# Shaping a minibinder against a HIT domain-containing protein

A phenylalanine, the first of three consecutive aromatic residues in a helix, marked the surface examined here. It belonged to the target, a HIT domain-containing protein, which was paired with a minibinder of 69 residues.

Target sequence: MSQKLYENDYFYIEKENALIPWVKIFTQKPYKELSDCDSVTQEVLLKAMLVVEETMRFYYNPKKINIAMFGNYIPHLHIHVMARFEEDSHFPESMWGIKQRESNLHLPSFDNFVTILHDKLRS

Starting binder sequence: GIKVTLKDENGKEVEGTYTAKELRELPKKFKSKKELFDYKDALAEAYKVADEEGKKVLMEALKASNKVK

Structure prediction before any mutation:
């Protein structure tokens, strides 16, 4: 289906192509709304969201984490998790808002972030 | 100790062996965000090949690196 960074029976994770660290966590089943999910899927999904957030925090030390759920274009339930920096292209606006500056952000390797993330998700 | 490849002042990668204490304290000497980010990448590279005990040490060093600034 796509380039998955990680998957299990309940969810899979894809990278968003951006200068900031940004991933999407999709439910395996094409649920539309969070409340449509069975309780196990809800629990596993939200726990995965927190693991991604915590890993981004200690690896990237961002100014803030942004978490969002939309689905207007792709109604298959997914959670955006983004590491935000004062010098990123859009801060303090959301990544969907008006661009504020050209970004010259220099960050530790995303591949290494994924390696640590995998280890923490498998626990 | 833990083998970690760090960049010297000229950007050259130099492998060394470090104790857990040394890894937690190295960031105190850094003067820029670039040095800190390069260090985090070096720790993550070491993490890829470390045994379970080494991974714990490297993770604690990563956590400690956030407290420097």

Each trial made one or two replacements in the binder, always starting from the best design so far and always judged against it. Every structure and binding effect described here was predicted by computation rather than measured.

## The end of helix 3 and the tail

In trial 1, the Lys69Arg variant, predicted recognition of the target was about the same. The starting design had no reliably modelled position on the target, and exchanging one positive residue for another at the tip of its tail did not supply one. Lys69 stayed.

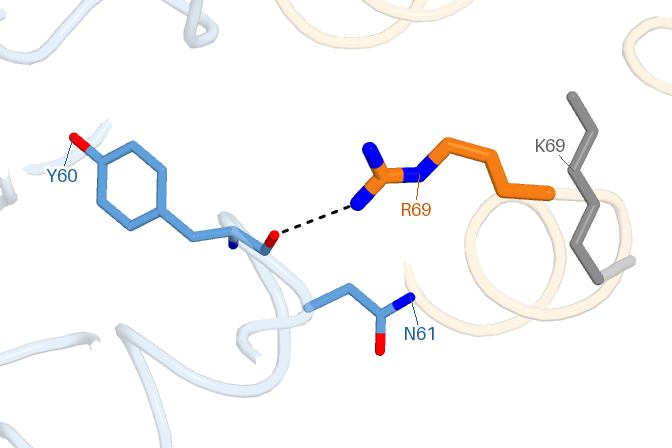
Binder Lys69Arg with target Tyr60 and Asn61, showing the old side chain in gray, the new one in orange and the target's residues in blue. The close-ups each come from a single predicted structure, whose polar contacts are dashed; only those that persist from model to model count as bonds in the text.

With Asn66Thr in trial 2, the predicted affinity of the binder rose sharply. The complex now took a well-defined form, in which Thr66, on binder helix 3, rested against target Phe58 and Asn61 and hydrogen-bonded to the backbone of Phe58. Threonine carries a methyl group beside its hydroxyl, which may have suited a spot where an aromatic ring met polar groups. This became the best design so far.

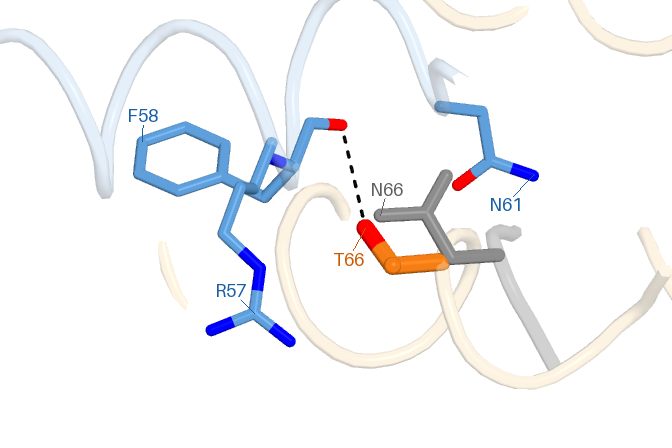
Binder Asn66Thr with target Arg57, Phe58 and Asn61.

Trial 3 repeated Lys69Arg, which left the modelled binder about as sticky toward the target as before. The lysine had only grazed target Asn61, and the arginine found no lasting partner, so there was little to lose. The replacement was not kept.

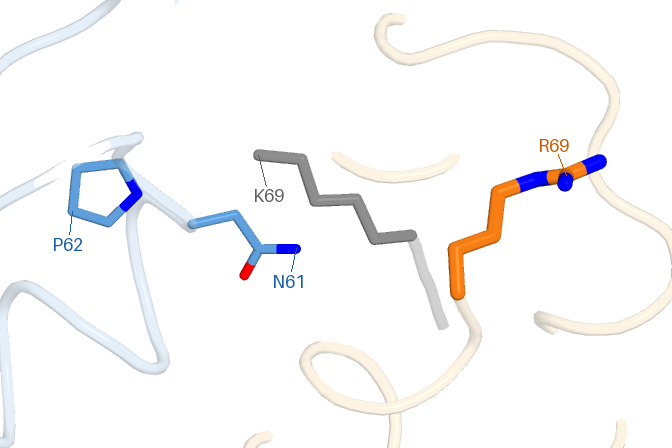
Binder Lys69Arg with target Asn61 and Pro62.

## The contact faces of helices 2 and 3

In trial 4, which combined Lys40Glu and Asp41Leu on helix 2, predicted recognition was far poorer. Binder Lys40 had lain against target Tyr59 and hydrogen-bonded to the backbone of Phe58. Binder Asp41 had touched target Pro108 and Ser109, with hydrogen bonds to Tyr59, Asn112 and the Ser109 backbone. The variant could not be placed reliably and was dropped. A leucine side chain cannot make those hydrogen bonds, but the charge reversal at position 40 could also have been responsible.

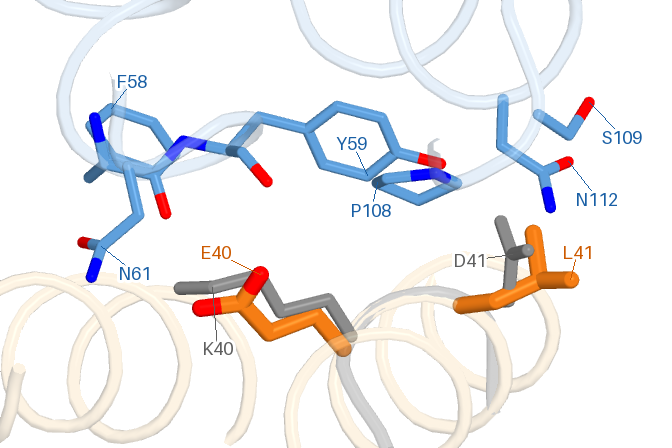
Binder Lys40Glu and Asp41Leu, laid onto the earlier pose, with target Phe58, Tyr59, Pro108, Ser109 and Asn112.

With Lys40His and Leu62Asn in trial 5, computed affinity fell steeply. Leu62, on binder helix 3, had leaned on target Phe58, and the variant had no dependable binding arrangement. A polar amide is probably a poor substitute for leucine beside an aromatic ring, though its effect could not be separated from the histidine's. Neither was kept.

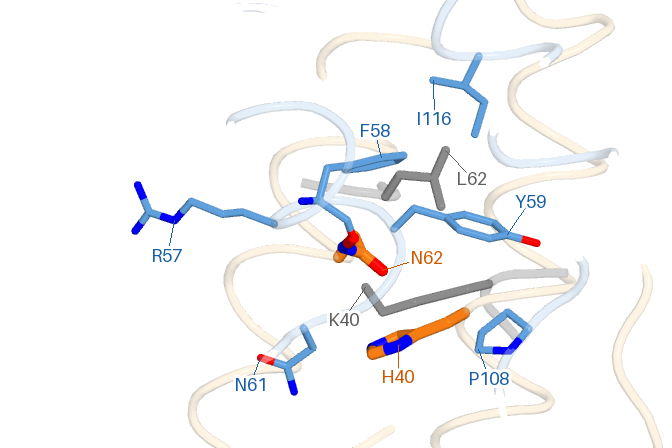
Binder Lys40His and Leu62Asn with target Phe58, Tyr59, Pro108 and Ile116.

Lys33Ala, in trial 6, rendered the binder no more or less sticky in the prediction. It removed a salt bridge from helix 2 to target Glu87. Elsewhere, binder Phe37 lost target His106 and binder Thr66 lost its hydrogen bond, while binder Lys40 gained target Pro108 and binder Leu62 gained target Tyr59 and Ile116. The bridge may have been worth little, or the new packing may have compensated. Lys33 remained.

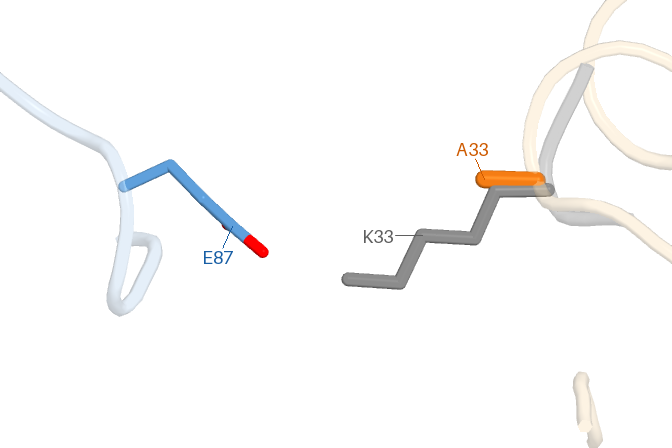
Binder Lys33Ala with target Glu87.

In trial 7, the Ala44Tyr variant, modelled recognition was much poorer. The alanine's methyl group, on helix 2, had sat against target Asn112, and with tyrosine no convincing complex emerged. Alanine in an interface often marks a close approach between two proteins, so the ring probably had no room. Tyrosine was not retained.

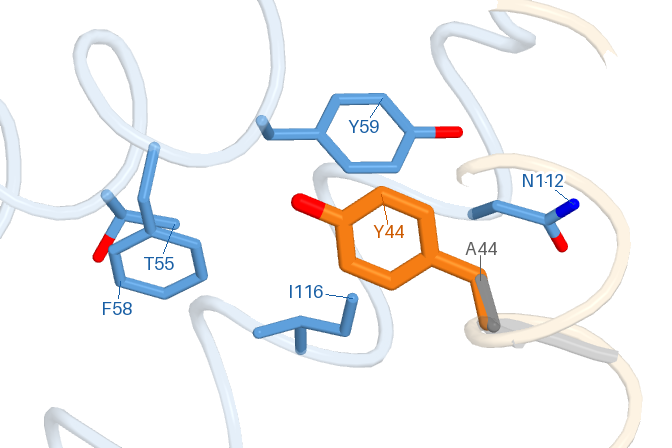
Binder Ala44Tyr, laid onto the earlier pose, with target Phe58, Tyr59, Asn112 and Ile116.

With Lys40Trp and Leu62Asp in trial 8, expected affinity dropped a long way. The old residues had engaged target Phe58 and Tyr59, whereas the variant had no settled position. Burying aspartate's charge against a ring would be costly, and tryptophan may have been too bulky, so either could explain the loss. Both were discarded.

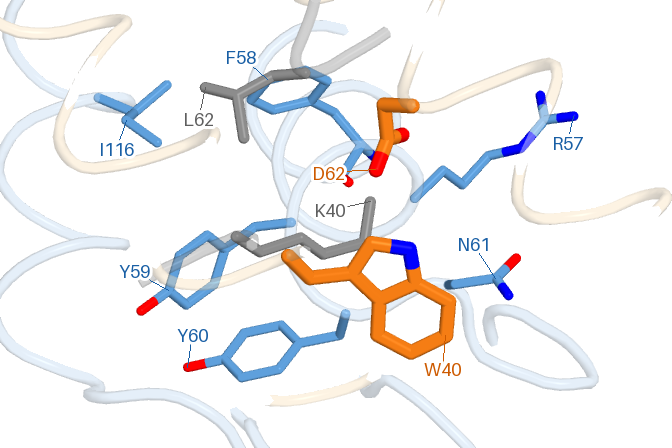
Binder Lys40Trp and Leu62Asp with target Phe58, Tyr59, Asn61 and Ile116.

In trial 9, Lys55Arg left the binder's predicted stickiness essentially unchanged. The lysine, on helix 3, had formed a salt bridge with target Asp119, while the arginine held no persistent contact despite its matching charge. As at binder position 33, losing a salt bridge had no evident cost. Lys55 stayed.

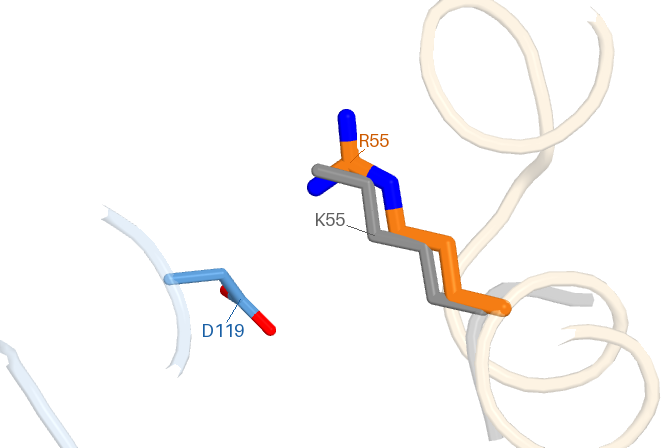
Binder Lys55Arg with target Asp119.

In trial 10, the Lys40Val variant, predicted recognition was better. Valine gave up the hydrogen bond to the backbone of target Phe58, kept the contact with Tyr59 and added one with Pro108. Binder Asp41 meanwhile lost its packing against target Ser109 and its hydrogen bond to Asn112. A compact nonpolar group against the tyrosine and proline rings apparently outweighed these losses. Val40 joined Thr66 in the best design so far.

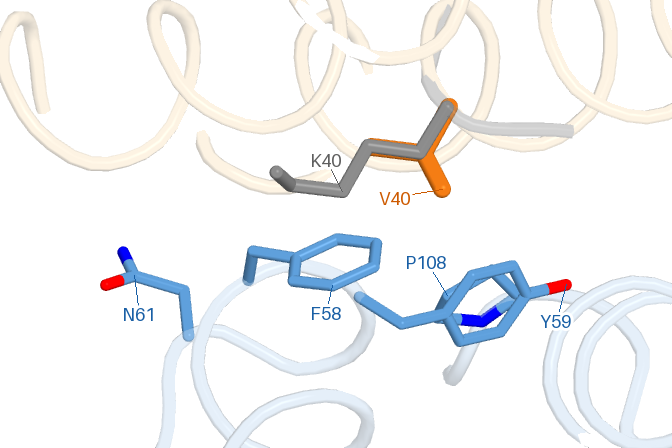
Binder Lys40Val with target Phe58, Tyr59, Asn61 and Pro108.

## The tail and the contacts around the target's loops

With Lys69Arg again in trial 11, computed affinity stayed where it was. Neither side chain engaged the target consistently, which suggested that the tip of the tail lay outside the working interface. The lysine was retained.

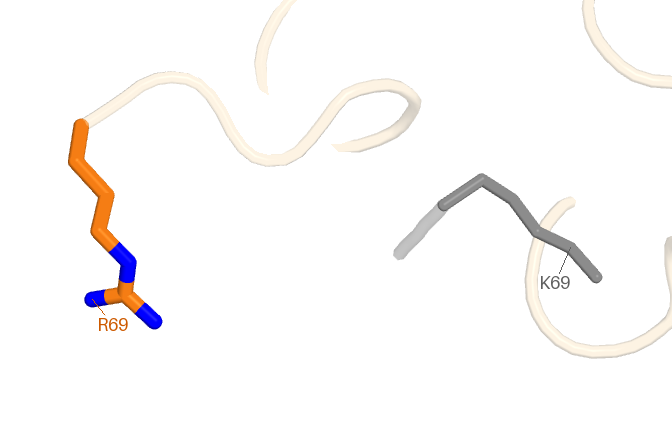
Binder Lys69Arg, with the old binder laid onto the new pose and no target residue near enough to draw.

Phe37Tyr and Leu62Ile, in trial 12, made the modelled binder less sticky. Tyr37, on binder helix 2, still met target Leu107 and Pro108 and added a hydrogen bond to the backbone of Tyr60. Binder Ile62 still touched target Phe58, and binder Met59 gained target Ile116. These contacts did not explain the decline, and the pair was set aside.

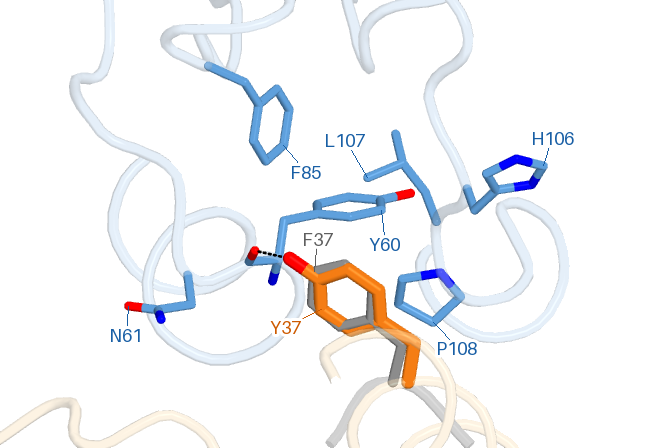
Binder Phe37Tyr with target Tyr60, Leu107 and Pro108.

In trial 13, which paired Leu36Phe with Phe37Trp, predicted recognition improved. Binder Leu36 had only brushed target Asn61, whereas phenylalanine settled against it. Binder Trp37 kept target Leu107 and Pro108, reached Phe85 and His106, and hydrogen-bonded to the Tyr60 backbone. The larger side chains plausibly covered more of the target's loops, although neither could be credited alone. Both were carried forward.

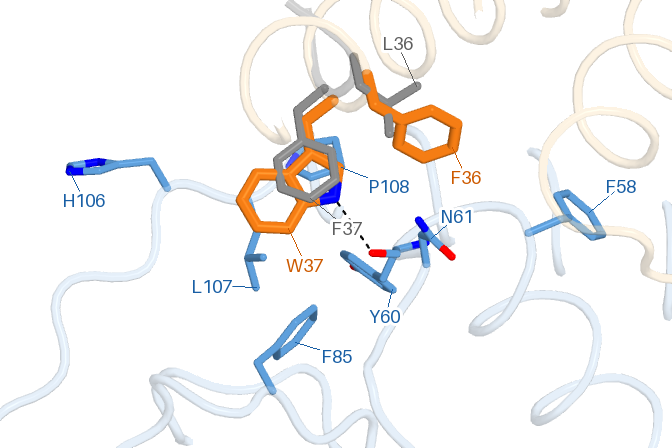
Binder Leu36Phe and Phe37Trp with target Tyr60, Asn61, Phe85, His106, Leu107 and Pro108.

With Phe36Met and Thr66Val in trial 14, predicted affinity fell. Both old residues had touched target Asn61, and neither new one did: methionine had no stable partner, and valine kept only target Phe58. Binder Val68 also came away from target Arg57 and Phe58. Thinner coverage of this patch was a likely cause, and both replacements were dropped.

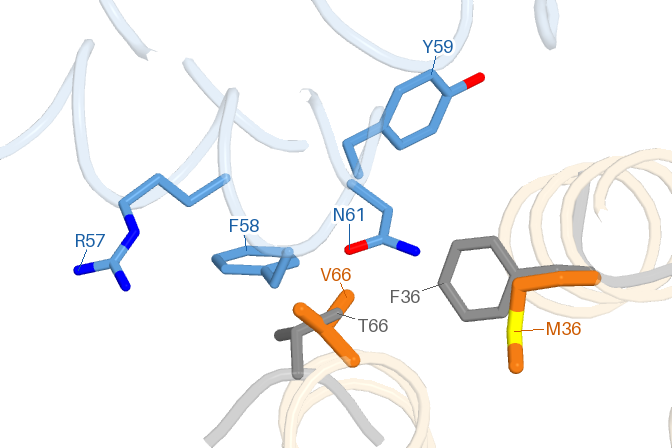
Binder Phe36Met and Thr66Val with target Arg57, Phe58 and Asn61.

## Along helix 2 and across to the end of helix 3

Trp37Val and Ala44Gly, in trial 15, rendered the binder stickier in the prediction. Valine retained target Leu107 and Pro108 but gave up tryptophan's other contacts. Glycine only skimmed target Asn112, to which binder Lys48 also lost a hydrogen bond. In exchange, binder Tyr47 gained target Thr115 and binder Met59 gained target Ile116. Smaller residues may have let the helices settle differently, improving the fit elsewhere. The pair entered the best design so far, with their separate effects unknown.

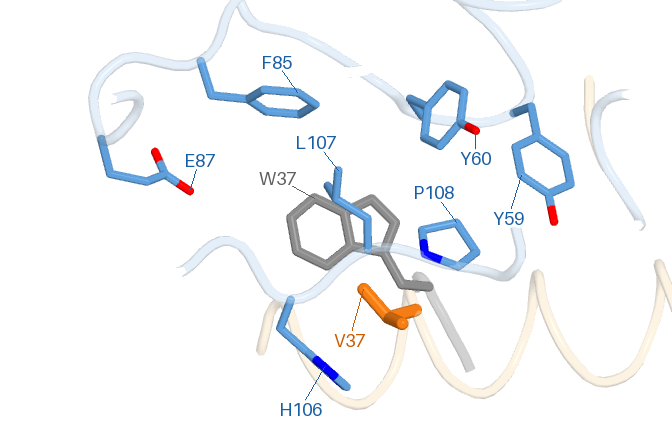
Binder Trp37Val with target Tyr60, Phe85, His106, Leu107 and Pro108.

In trial 16, with Gly44Leu and Glu45Asp, computed recognition was far poorer. The glycine had lain just within reach of target Asn112 and the glutamate had hydrogen-bonded to it, but the variant lacked a trustworthy placement. Crowding by leucine would agree with the result for Ala44Tyr, though aspartate's shorter reach may also have mattered. Neither was adopted.

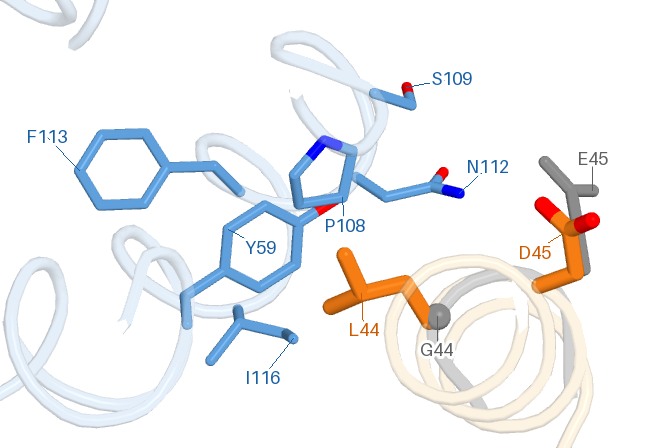
Binder Gly44Leu and Glu45Asp, laid onto the earlier pose, with target Tyr59, Ser109, Asn112 and Ile116.

With Val40Pro and Thr66His in trial 17, expected affinity declined. Proline still met target Tyr59 and Pro108, while histidine touched target Phe58 and hydrogen-bonded to Asn61 and the Arg57 backbone. Binder Asp41 gained hydrogen bonds to target Tyr59 and Ser109. However, binder Phe36, Tyr47 and Met59 lost their packing against target Asn61, Thr115 and Phe58, respectively. That loss, or proline's tendency to disturb a helix, may have outweighed the new bonds. The pair was not kept.

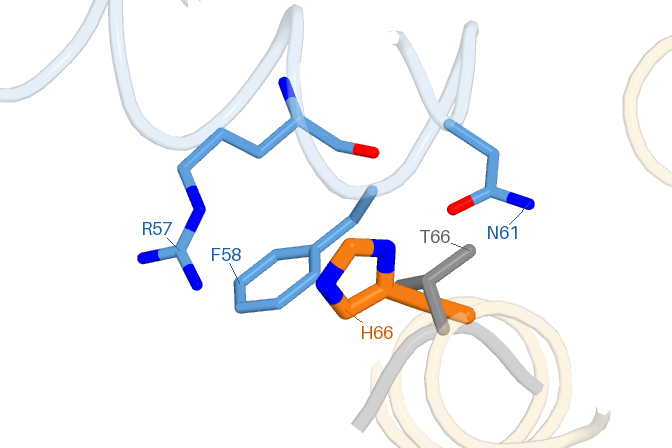
Binder Thr66His with target Arg57, Phe58 and Asn61.

## The whole interface

The best design overall came from trial 15 and differed from the start by Leu36Phe, Phe37Val, Lys40Val, Ala44Gly and Asn66Thr. Its predicted binding was far better than the starting design's, and its interface was modelled with confidence.

Final binder sequence: GIKVTLKDENGKEVEGTYTAKELRELPKKFKSKKEFVDYVDALGEAYKVADEEGKKVLMEALKASTKVK

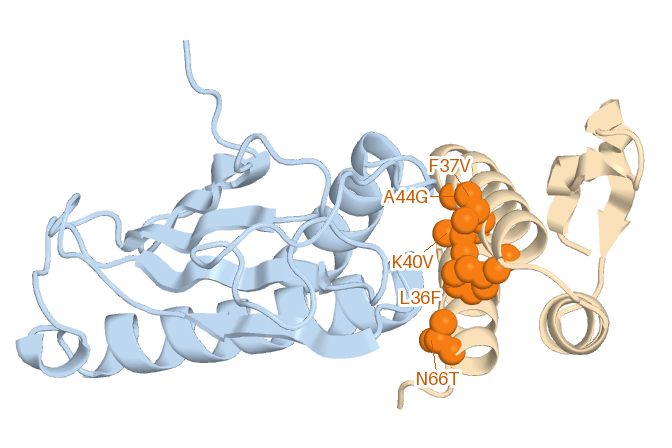
The final complex, with the target in pale blue, the binder in pale orange and the side chains that differ from the start as orange spheres.

The predictions favored a binder that surrounded target Phe58 with largely nonpolar surface, supplied by binder Met59, Leu62, Thr66, Val68 and the side chain of Lys63. Threonine at position 66 gave the one large gain and, together with binder Phe36, covered target Asn61.

On helix 2, they favored valine at position 40 against target Tyr59 and Pro108, a hydrophobic residue at 37 against target Leu107 and Pro108, and a very small residue at 44. Position 37 did not need to be large, at least alongside Gly44. Binder Asp41, Glu45 and Tyr47 added hydrogen bonds to the target's Ser109 backbone, Asn112 and Asp119, respectively, though none was tested alone. The salt bridges from binder Lys33 and Lys55 seemed individually dispensable, and extra hydrogen bonds did not guarantee improvement.

The clearest thing to avoid in the binder was bulk at position 44. Evidence from paired replacements also argued against polar or charged residues at 62, leucine at 41 and proline at 40. Above all, the predictions favored close packing on target Phe58, Tyr59 and Pro108, with little side-chain bulk where binder position 44 approached target Asn112.